Designing a minibinder for a Dysosmobacter DUF6514 family protein

The binder covers a surface of the target, a DUF6514 family protein from Dysosmobacter, where strands and a loop meet a helix near the end of the chain. Leucines and a methionine make much of this surface nonpolar, while aspartates add negative charge.

Target sequence: MEKSLAGIAWCKGNPVHYYLLTEELENELKLYGVSVSYLGETAQTRGLTLSYQGAMRLLDLLRRGTVTPVTACDVVMDWLLDQD

Starting binder, 66 residues in three helices: MLKKEIEKLKKEIEELAKQISSKTVADKFRKKVIRELKEAKSLKMQIIVLKVIISHVKMYLKRARQ

Predicted starting complex, target first:
Amino acid sequence: MEKSLAGIAWCKGNPVHYYLLTEELENELKLYGVSVSYLGETAQTRGLTLSYQGAMRLLDLLRRGTVTPVTACDVVMDWLLDQD
Amino acid sequence: MLKKEIEKLKKEIEELAKQISSKTVADKFRKKVIRELKEAKSLKMQIIVLKVIISHVKMYLKRARQ
């Protein structure tokens, strides 16, 4: 599983890091997830979508909202439920 | 053989969706199954997207029970 930095936001003067998680499935397919880290705490959700663009839109949503690990899973679930 | 696996996965999603107390949320997952199956271009892709949806429903149920 690969983890790459996709964004940074600042919460109370400290960085929040947003990572793209990539899992290789069969040779050509990749499954994307997200990870949020803040002050040594990490919340991650693996295997969210096959869409790179969708995962990057979610990461941008998390970054713009300065979402921290405490609320990250709730935001991700709301995002999943509101997608069309 | 692949078609039998697809039907098994669809049945598993429906059984999980029945455990969701919010009818609105359960219906959102049912609609997601329909949409993803229409968009998948192969039987192997259908299996993959159904397994992803199962993980989403399980995540939802886990959080709803906390």

All structures and binding effects here are computed predictions, and experiments might show something different.

At the start, binder helix 2 lies against target L81 and D82, while helix 3 runs from target L29 and L50 past L48 to M77 and D74. Each variant is made from the running best and compared with it. Replacements always refer to the binder.

1. Binder V25, F29 and Y60 all rest on target L81, and Y60 also meets M77. Would V25L/F29L/Y60V make binding worse or better? Result: Far worse, by prediction. The model cannot place the binder reliably. Losing two aromatic rings may hollow out the packing around target L81, though V25L could also contribute.

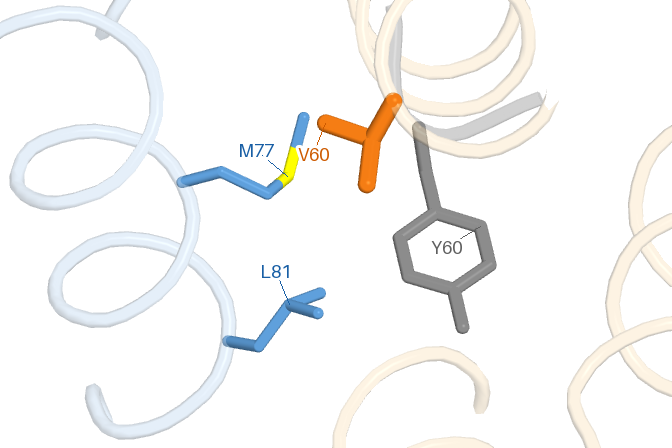
Y60V beside target M77 and L81, with the old side chain gray, the new one orange and target residues blue. Only one of the repeated predictions is pictured each time, with dashes for its possible hydrogen bonds; some don't hold up in repeat predictions, and the text doesn't count them.

2. Binder S21 in a loop, L37 in helix 2 and K44 in helix 3 have no lasting target contact. What's the verdict on S21P/L37A/K44S? Result: Neutral, with predicted binding about the same. The new residues also stay off the target. Binder K32 gains a hydrogen bond to the backbone of target L80, without evident benefit, and the variant is not kept.

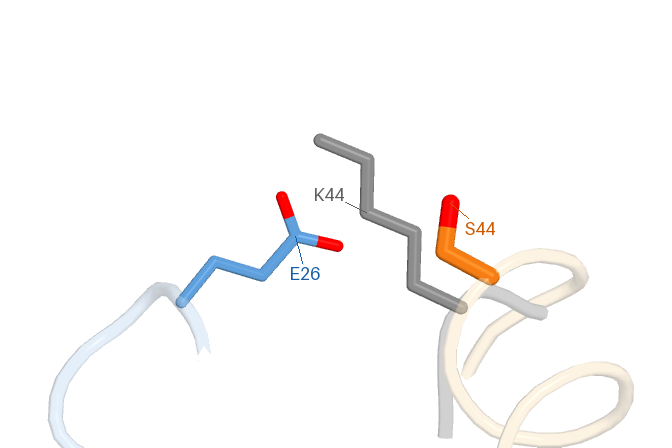
K44S with target E26.

3. In binder helix 3, S55 grazes target G47, H56 hydrogen-bonds to the L48 backbone and lies against L80, and R63 forms a salt bridge with D74. What does S55Y/H56D/R63I do to binding? Result: It greatly weakens predicted binding. No dependable complex emerges. Isoleucine cannot keep the salt bridge, and a bulky tyrosine or charged aspartate may fit poorly against the target loop.

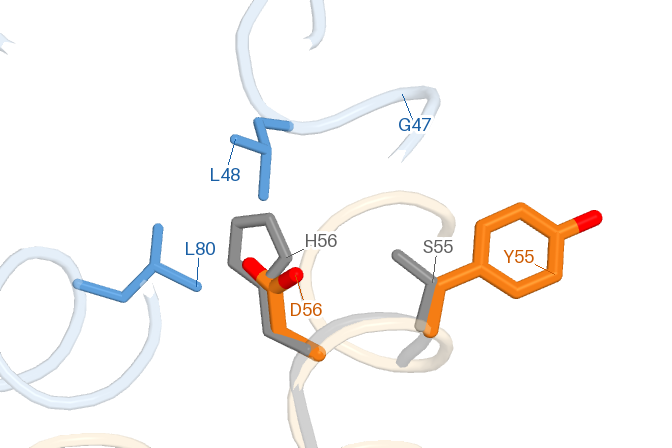
H56D and S55Y, laid onto the earlier design's pose, with target G47, L48 and L80.

4. Neither binder K32 in helix 2 nor V57 in helix 3 touches the target consistently. Does K32I/V57I impair binding? Result: Yes, modelled binding is severely impaired. The binder's placement becomes uncertain, which the old contacts do not explain.

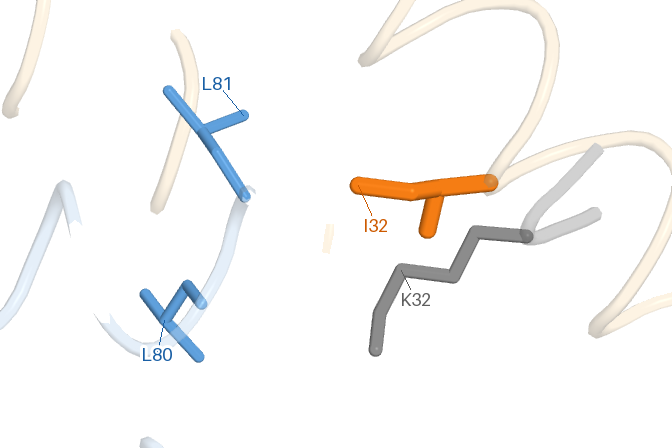
K32I with target L80 and L81.

5. Binder M45 in helix 3 leans on target L29, while K23 in helix 2 has no regular partner on the target. What consequence would you predict for K23P/M45L? Result: Probably no change in engagement. Binder L45 only brushes target L29 and L50, and P23 stays clear, suggesting that close packing at position 45 is dispensable. The starting design remains the running best.

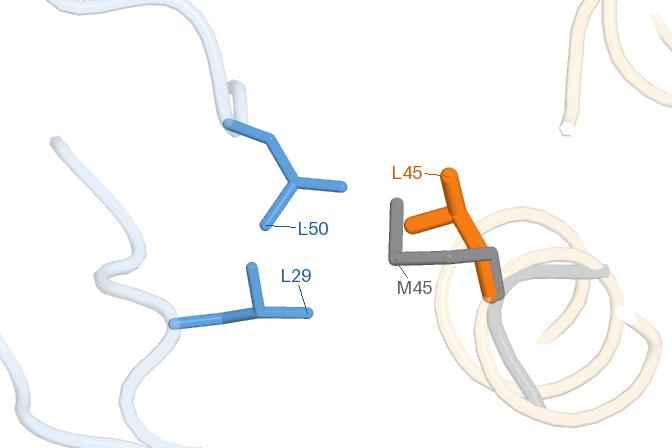
M45L with target L29 and L50.

6. Binder V25 sits against target L81, binder I48 against L50, and binder Y60 against M77 and L81. Could you tell me whether V25M/I48F/Y60W improves affinity? Result: No, predicted affinity drops sharply. The model finds no convincing bound arrangement. All three side chains grow, so they may crowd a nonpolar surface that is already filled.

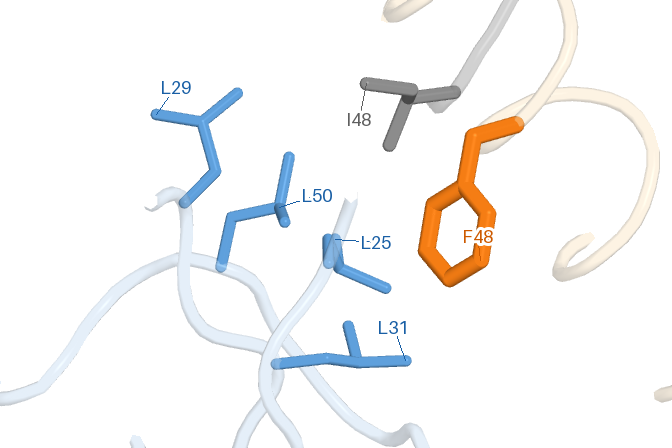
I48F with target L25, L29, L31 and L50.

7. Binder S55 lightly touches target G47, and binder M59 lies across T45 and M77. Hypothetically, would S55G/M59K make binding worse or better? Result: Much worse in the model. No trustworthy pose remains. Glycine may loosen helix 3, but its effect cannot be separated here from that of the new lysine.

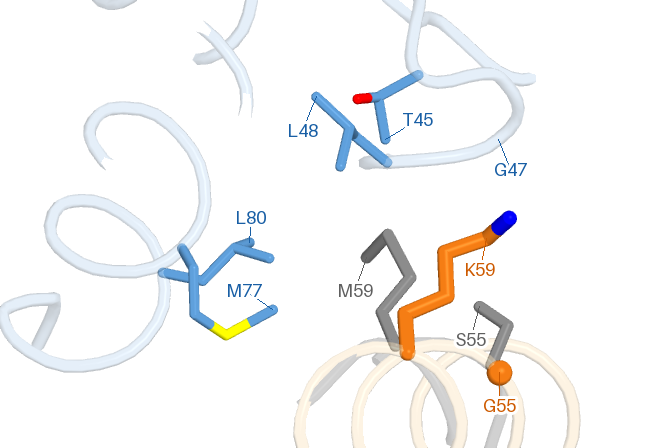
M59K and S55G, laid onto the earlier design's pose, with target T45, G47, L48, M77 and L80.

8. Binder R35 rests on target D84, binder R63 pairs with D74, and binder K44 has no stable contact. What's the verdict on R35W/K44R/R63K? Result: Unfavourable, with far weaker predicted binding. The docking is uncertain. Lysine keeps the charge at 63 but may miss arginine's reach and hydrogen bonds, while tryptophan removes a positive charge near the target's acidic tail.

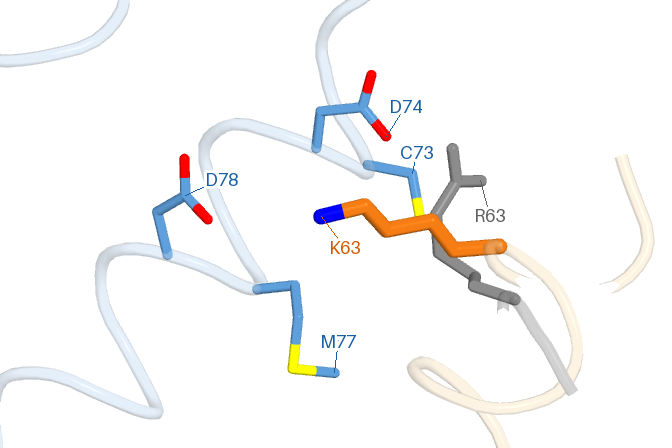
R63K with target C73, D74, M77 and D78.

9. Binder H56 hydrogen-bonds to the backbone of target L48 and presses on L80, while binder A17 in helix 1 and K44 lie off the interface. What does A17L/K44S/H56N do to binding? Result: It greatly strengthens predicted binding, and this variant becomes the running best. N56 keeps both of histidine's contacts, and L17 and S44 stay off the target. Binder V52 now meets target L50, while binder K28 loses a hydrogen bond to the L81 backbone. The compact amide may let helix 3 seat better, or L17 may firm up the binder's own fold, but no replacement is tested alone.

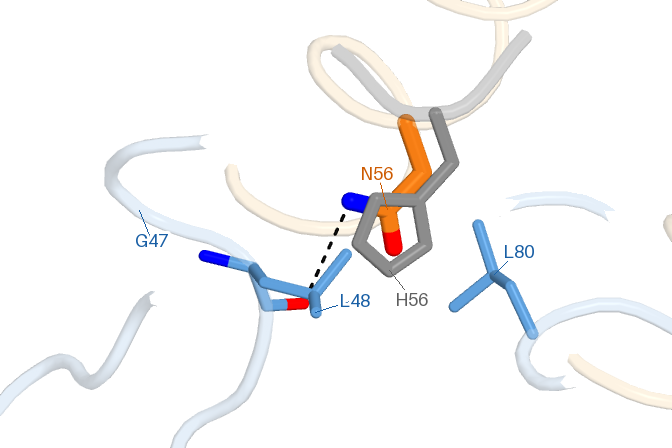
H56N with target G47, L48 and L80.

10. In the running best, binder K32 skims target L80 and Q83, binder R35 skims Q83 and D84, and binder M59 covers T45 and M77. Does K32I/R35H/M59N impair binding? Result: Yes, computed binding is badly impaired. I32 just reaches target L80 and L81, H35 has no lasting contact, and N59 only grazes T45 and M77. Binder V52 also loses its packing against target L50. The shorter side chain at 59 and the loss of positive charge near the acidic tail may both cost something.

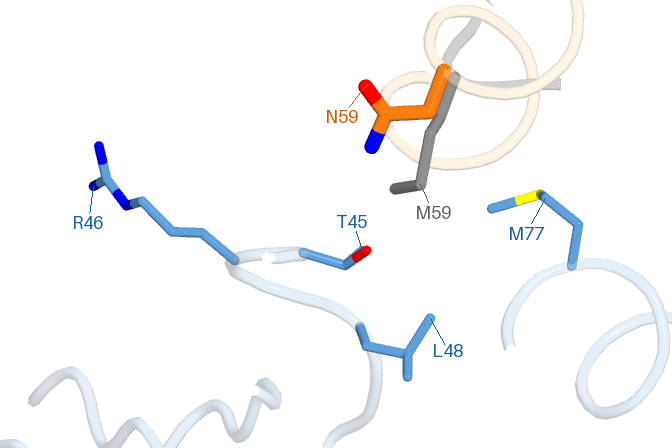
M59N with target T45, R46, L48 and M77.

11. Binder M45 and I48 rest on target L29 and L50 respectively, while binder R63 lies against C73 and pairs with D74. What consequence would you predict for M45K/I48L/R63E? Result: Probably weaker engagement. Binder L48 nestles against target L25 and L50, but K45 only brushes L50. E63 still meets target C73 and now puts a negative charge beside D74, so repulsion is a likely contributor.

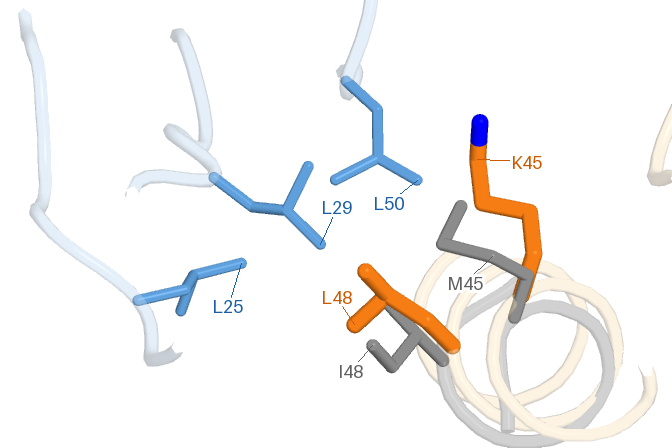
I48L and M45K with target L25, L29 and L50.

12. Binder K28 lies along target L81 and forms a salt bridge with D82, while binder K32 grazes L80 and Q83. Could you tell me whether K28R/K32E improves affinity? Result: No, expected affinity falls steeply. The binder has no reliable placement. Glutamate may be repelled by the target's acidic tail, although the bulkier arginine could also interfere.

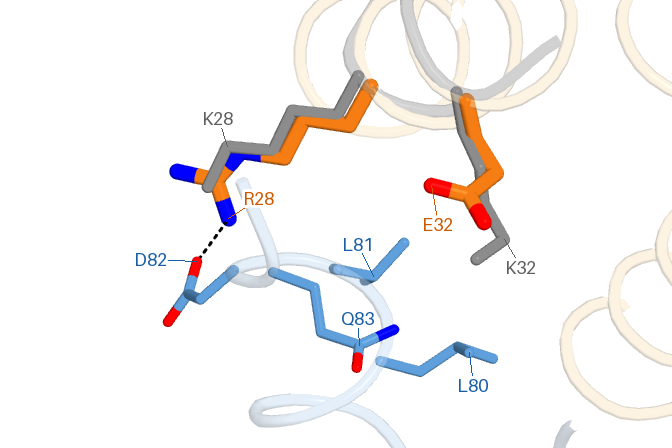
K28R and K32E with target L80, L81, D82 and Q83.

13. Binder M59 lies across target T45 and M77, and binder E15 in helix 1 is off the interface. Would E15S/M59K make binding worse or better? Result: Better, by prediction, and this variant becomes the running best. K59 keeps methionine's packing and adds a hydrogen bond to the backbone of target R46, while S15 stays clear. Packing is lost between binder V52 and target L50, and between binder Y60 and target M77. Lysine plausibly suits this spot by combining a nonpolar stem with a hydrogen-bonding tip. Its presence in variant 7 suggests that the loss there reflects S55G or the different surrounding sequence.

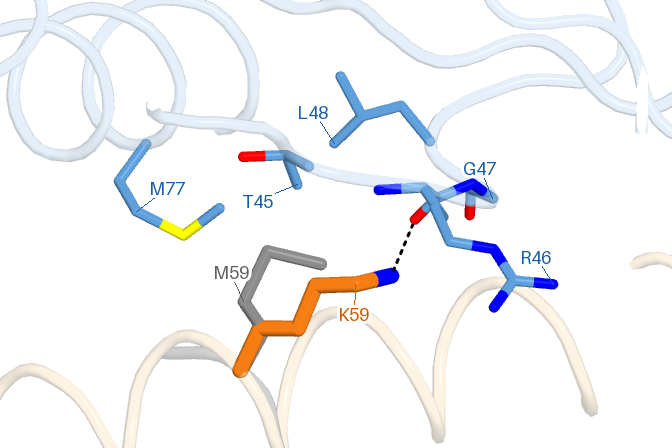
M59K with target T45, R46, G47, L48 and M77.

14. Binder S21, L37 and, in helix 3, L61 make no persistent contact with the target. What's the verdict on S21P/L37A/L61I? Result: Neutral, as modelled binding is essentially unchanged. The new residues remain off the interface, and binder Y60 regains target M77 without clear benefit. These positions appear tolerant, but the replacements are not carried forward.

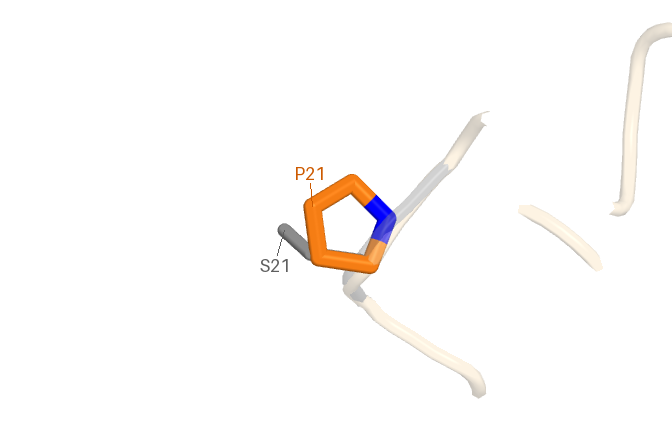
S21P, with no target residue close enough to draw.

15. Binder K32 now hydrogen-bonds to target Q83, while binder K11 in helix 1 and K41 in a loop lie off the interface. What does K11R/K32I/K41D do to binding? Result: It greatly weakens predicted binding. I32 makes only glancing contact with target L80 and L81, and R11 and D41 stay clear. Giving up lysine's charge and hydrogen bond for so little packing may account for the drop.

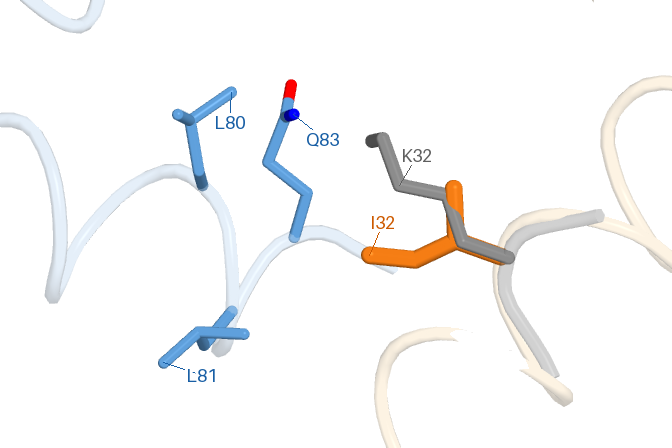
K32I with target L80, L81 and Q83.

16. In binder helix 2, T24 has no regular target contact, while K32 bonds to target Q83. Does T24E/K32I impair binding? Result: Yes, predicted binding is heavily impaired. E24 finds no partner on the target, and I32 merely skims target L80. K32I accompanies large losses with different companions in variants 4, 10, 15 and 16, which implicates it even though it is never tried alone.

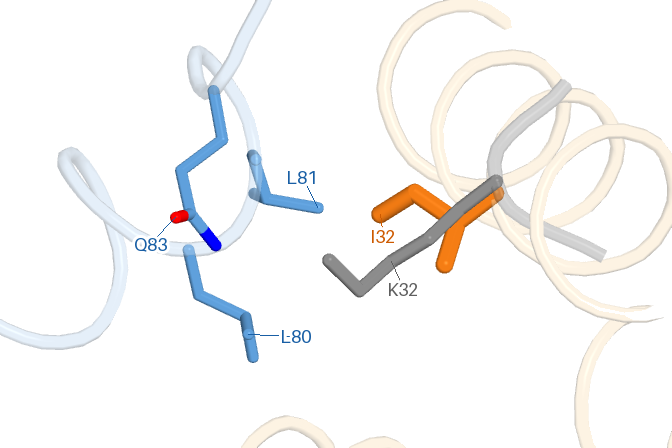
K32I beside target L80, L81 and Q83.

17. Binder V52 rests on target L31, binder N56 bonds to the L48 backbone and meets L80, and binder R63 engages C73 and D74. What consequence would you predict for V52I/N56Q/R63Q? Result: Probably much weaker engagement. The model yields no credible complex. An extra carbon at both 52 and 56 may spoil a close fit, and neutral glutamine at 63 cannot form the salt bridge.

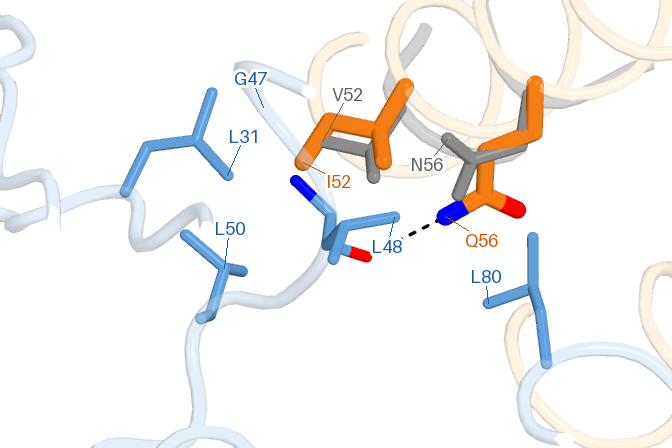
N56Q and V52I with target L31, G47, L48, L50 and L80.

The best design overall is variant 13, which carries E15S/A17L/K44S/H56N/M59K. It is predicted to bind far better than the start, and its interface is modelled with confidence.

Final sequence: MLKKEIEKLKKEIESLLKQISSKTVADKFRKKVIRELKEAKSLSMQIIVLKVIISNVKKYLKRARQ

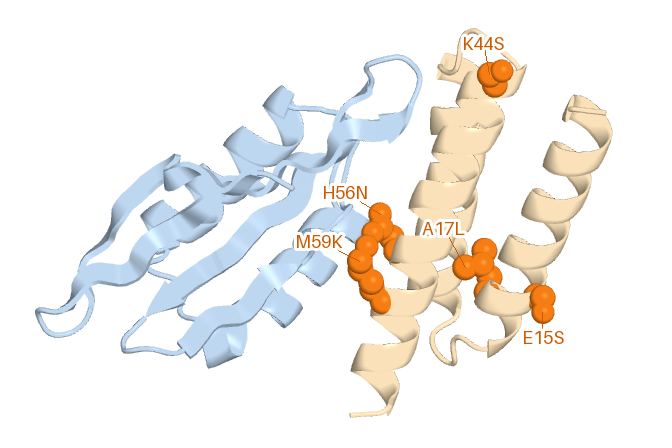
The whole final complex, with the target pale blue, the binder pale orange and side chains that differ from the start as orange spheres.

For this target, the predictions favor nonpolar packing combined with well-placed polar groups. Binder V25, F29 and Y60 gather around target L81, with F29 also reaching L80. Binder M45, I48 and V52 cover target L29, L50 and L31 respectively, and leucine appears acceptable at 45. Along the target loop, the favored design offers hydrogen bonds to the backbone: a compact asparagine at binder position 56 for L48, and a long lysine at 59 for R46.

The predictions also favor positive side chains facing the target's acidic helix and tail: binder K28 at D82, binder K32 at Q83 and binder R63 at D74. They argue against isoleucine at 32, acidic residues at 32, 56 or 63, and giving up arginine at 63. They also discourage glycine or tyrosine at 55, and resizing several nonpolar contacts at once. Each of these cautions is inferred from replacements made in combination.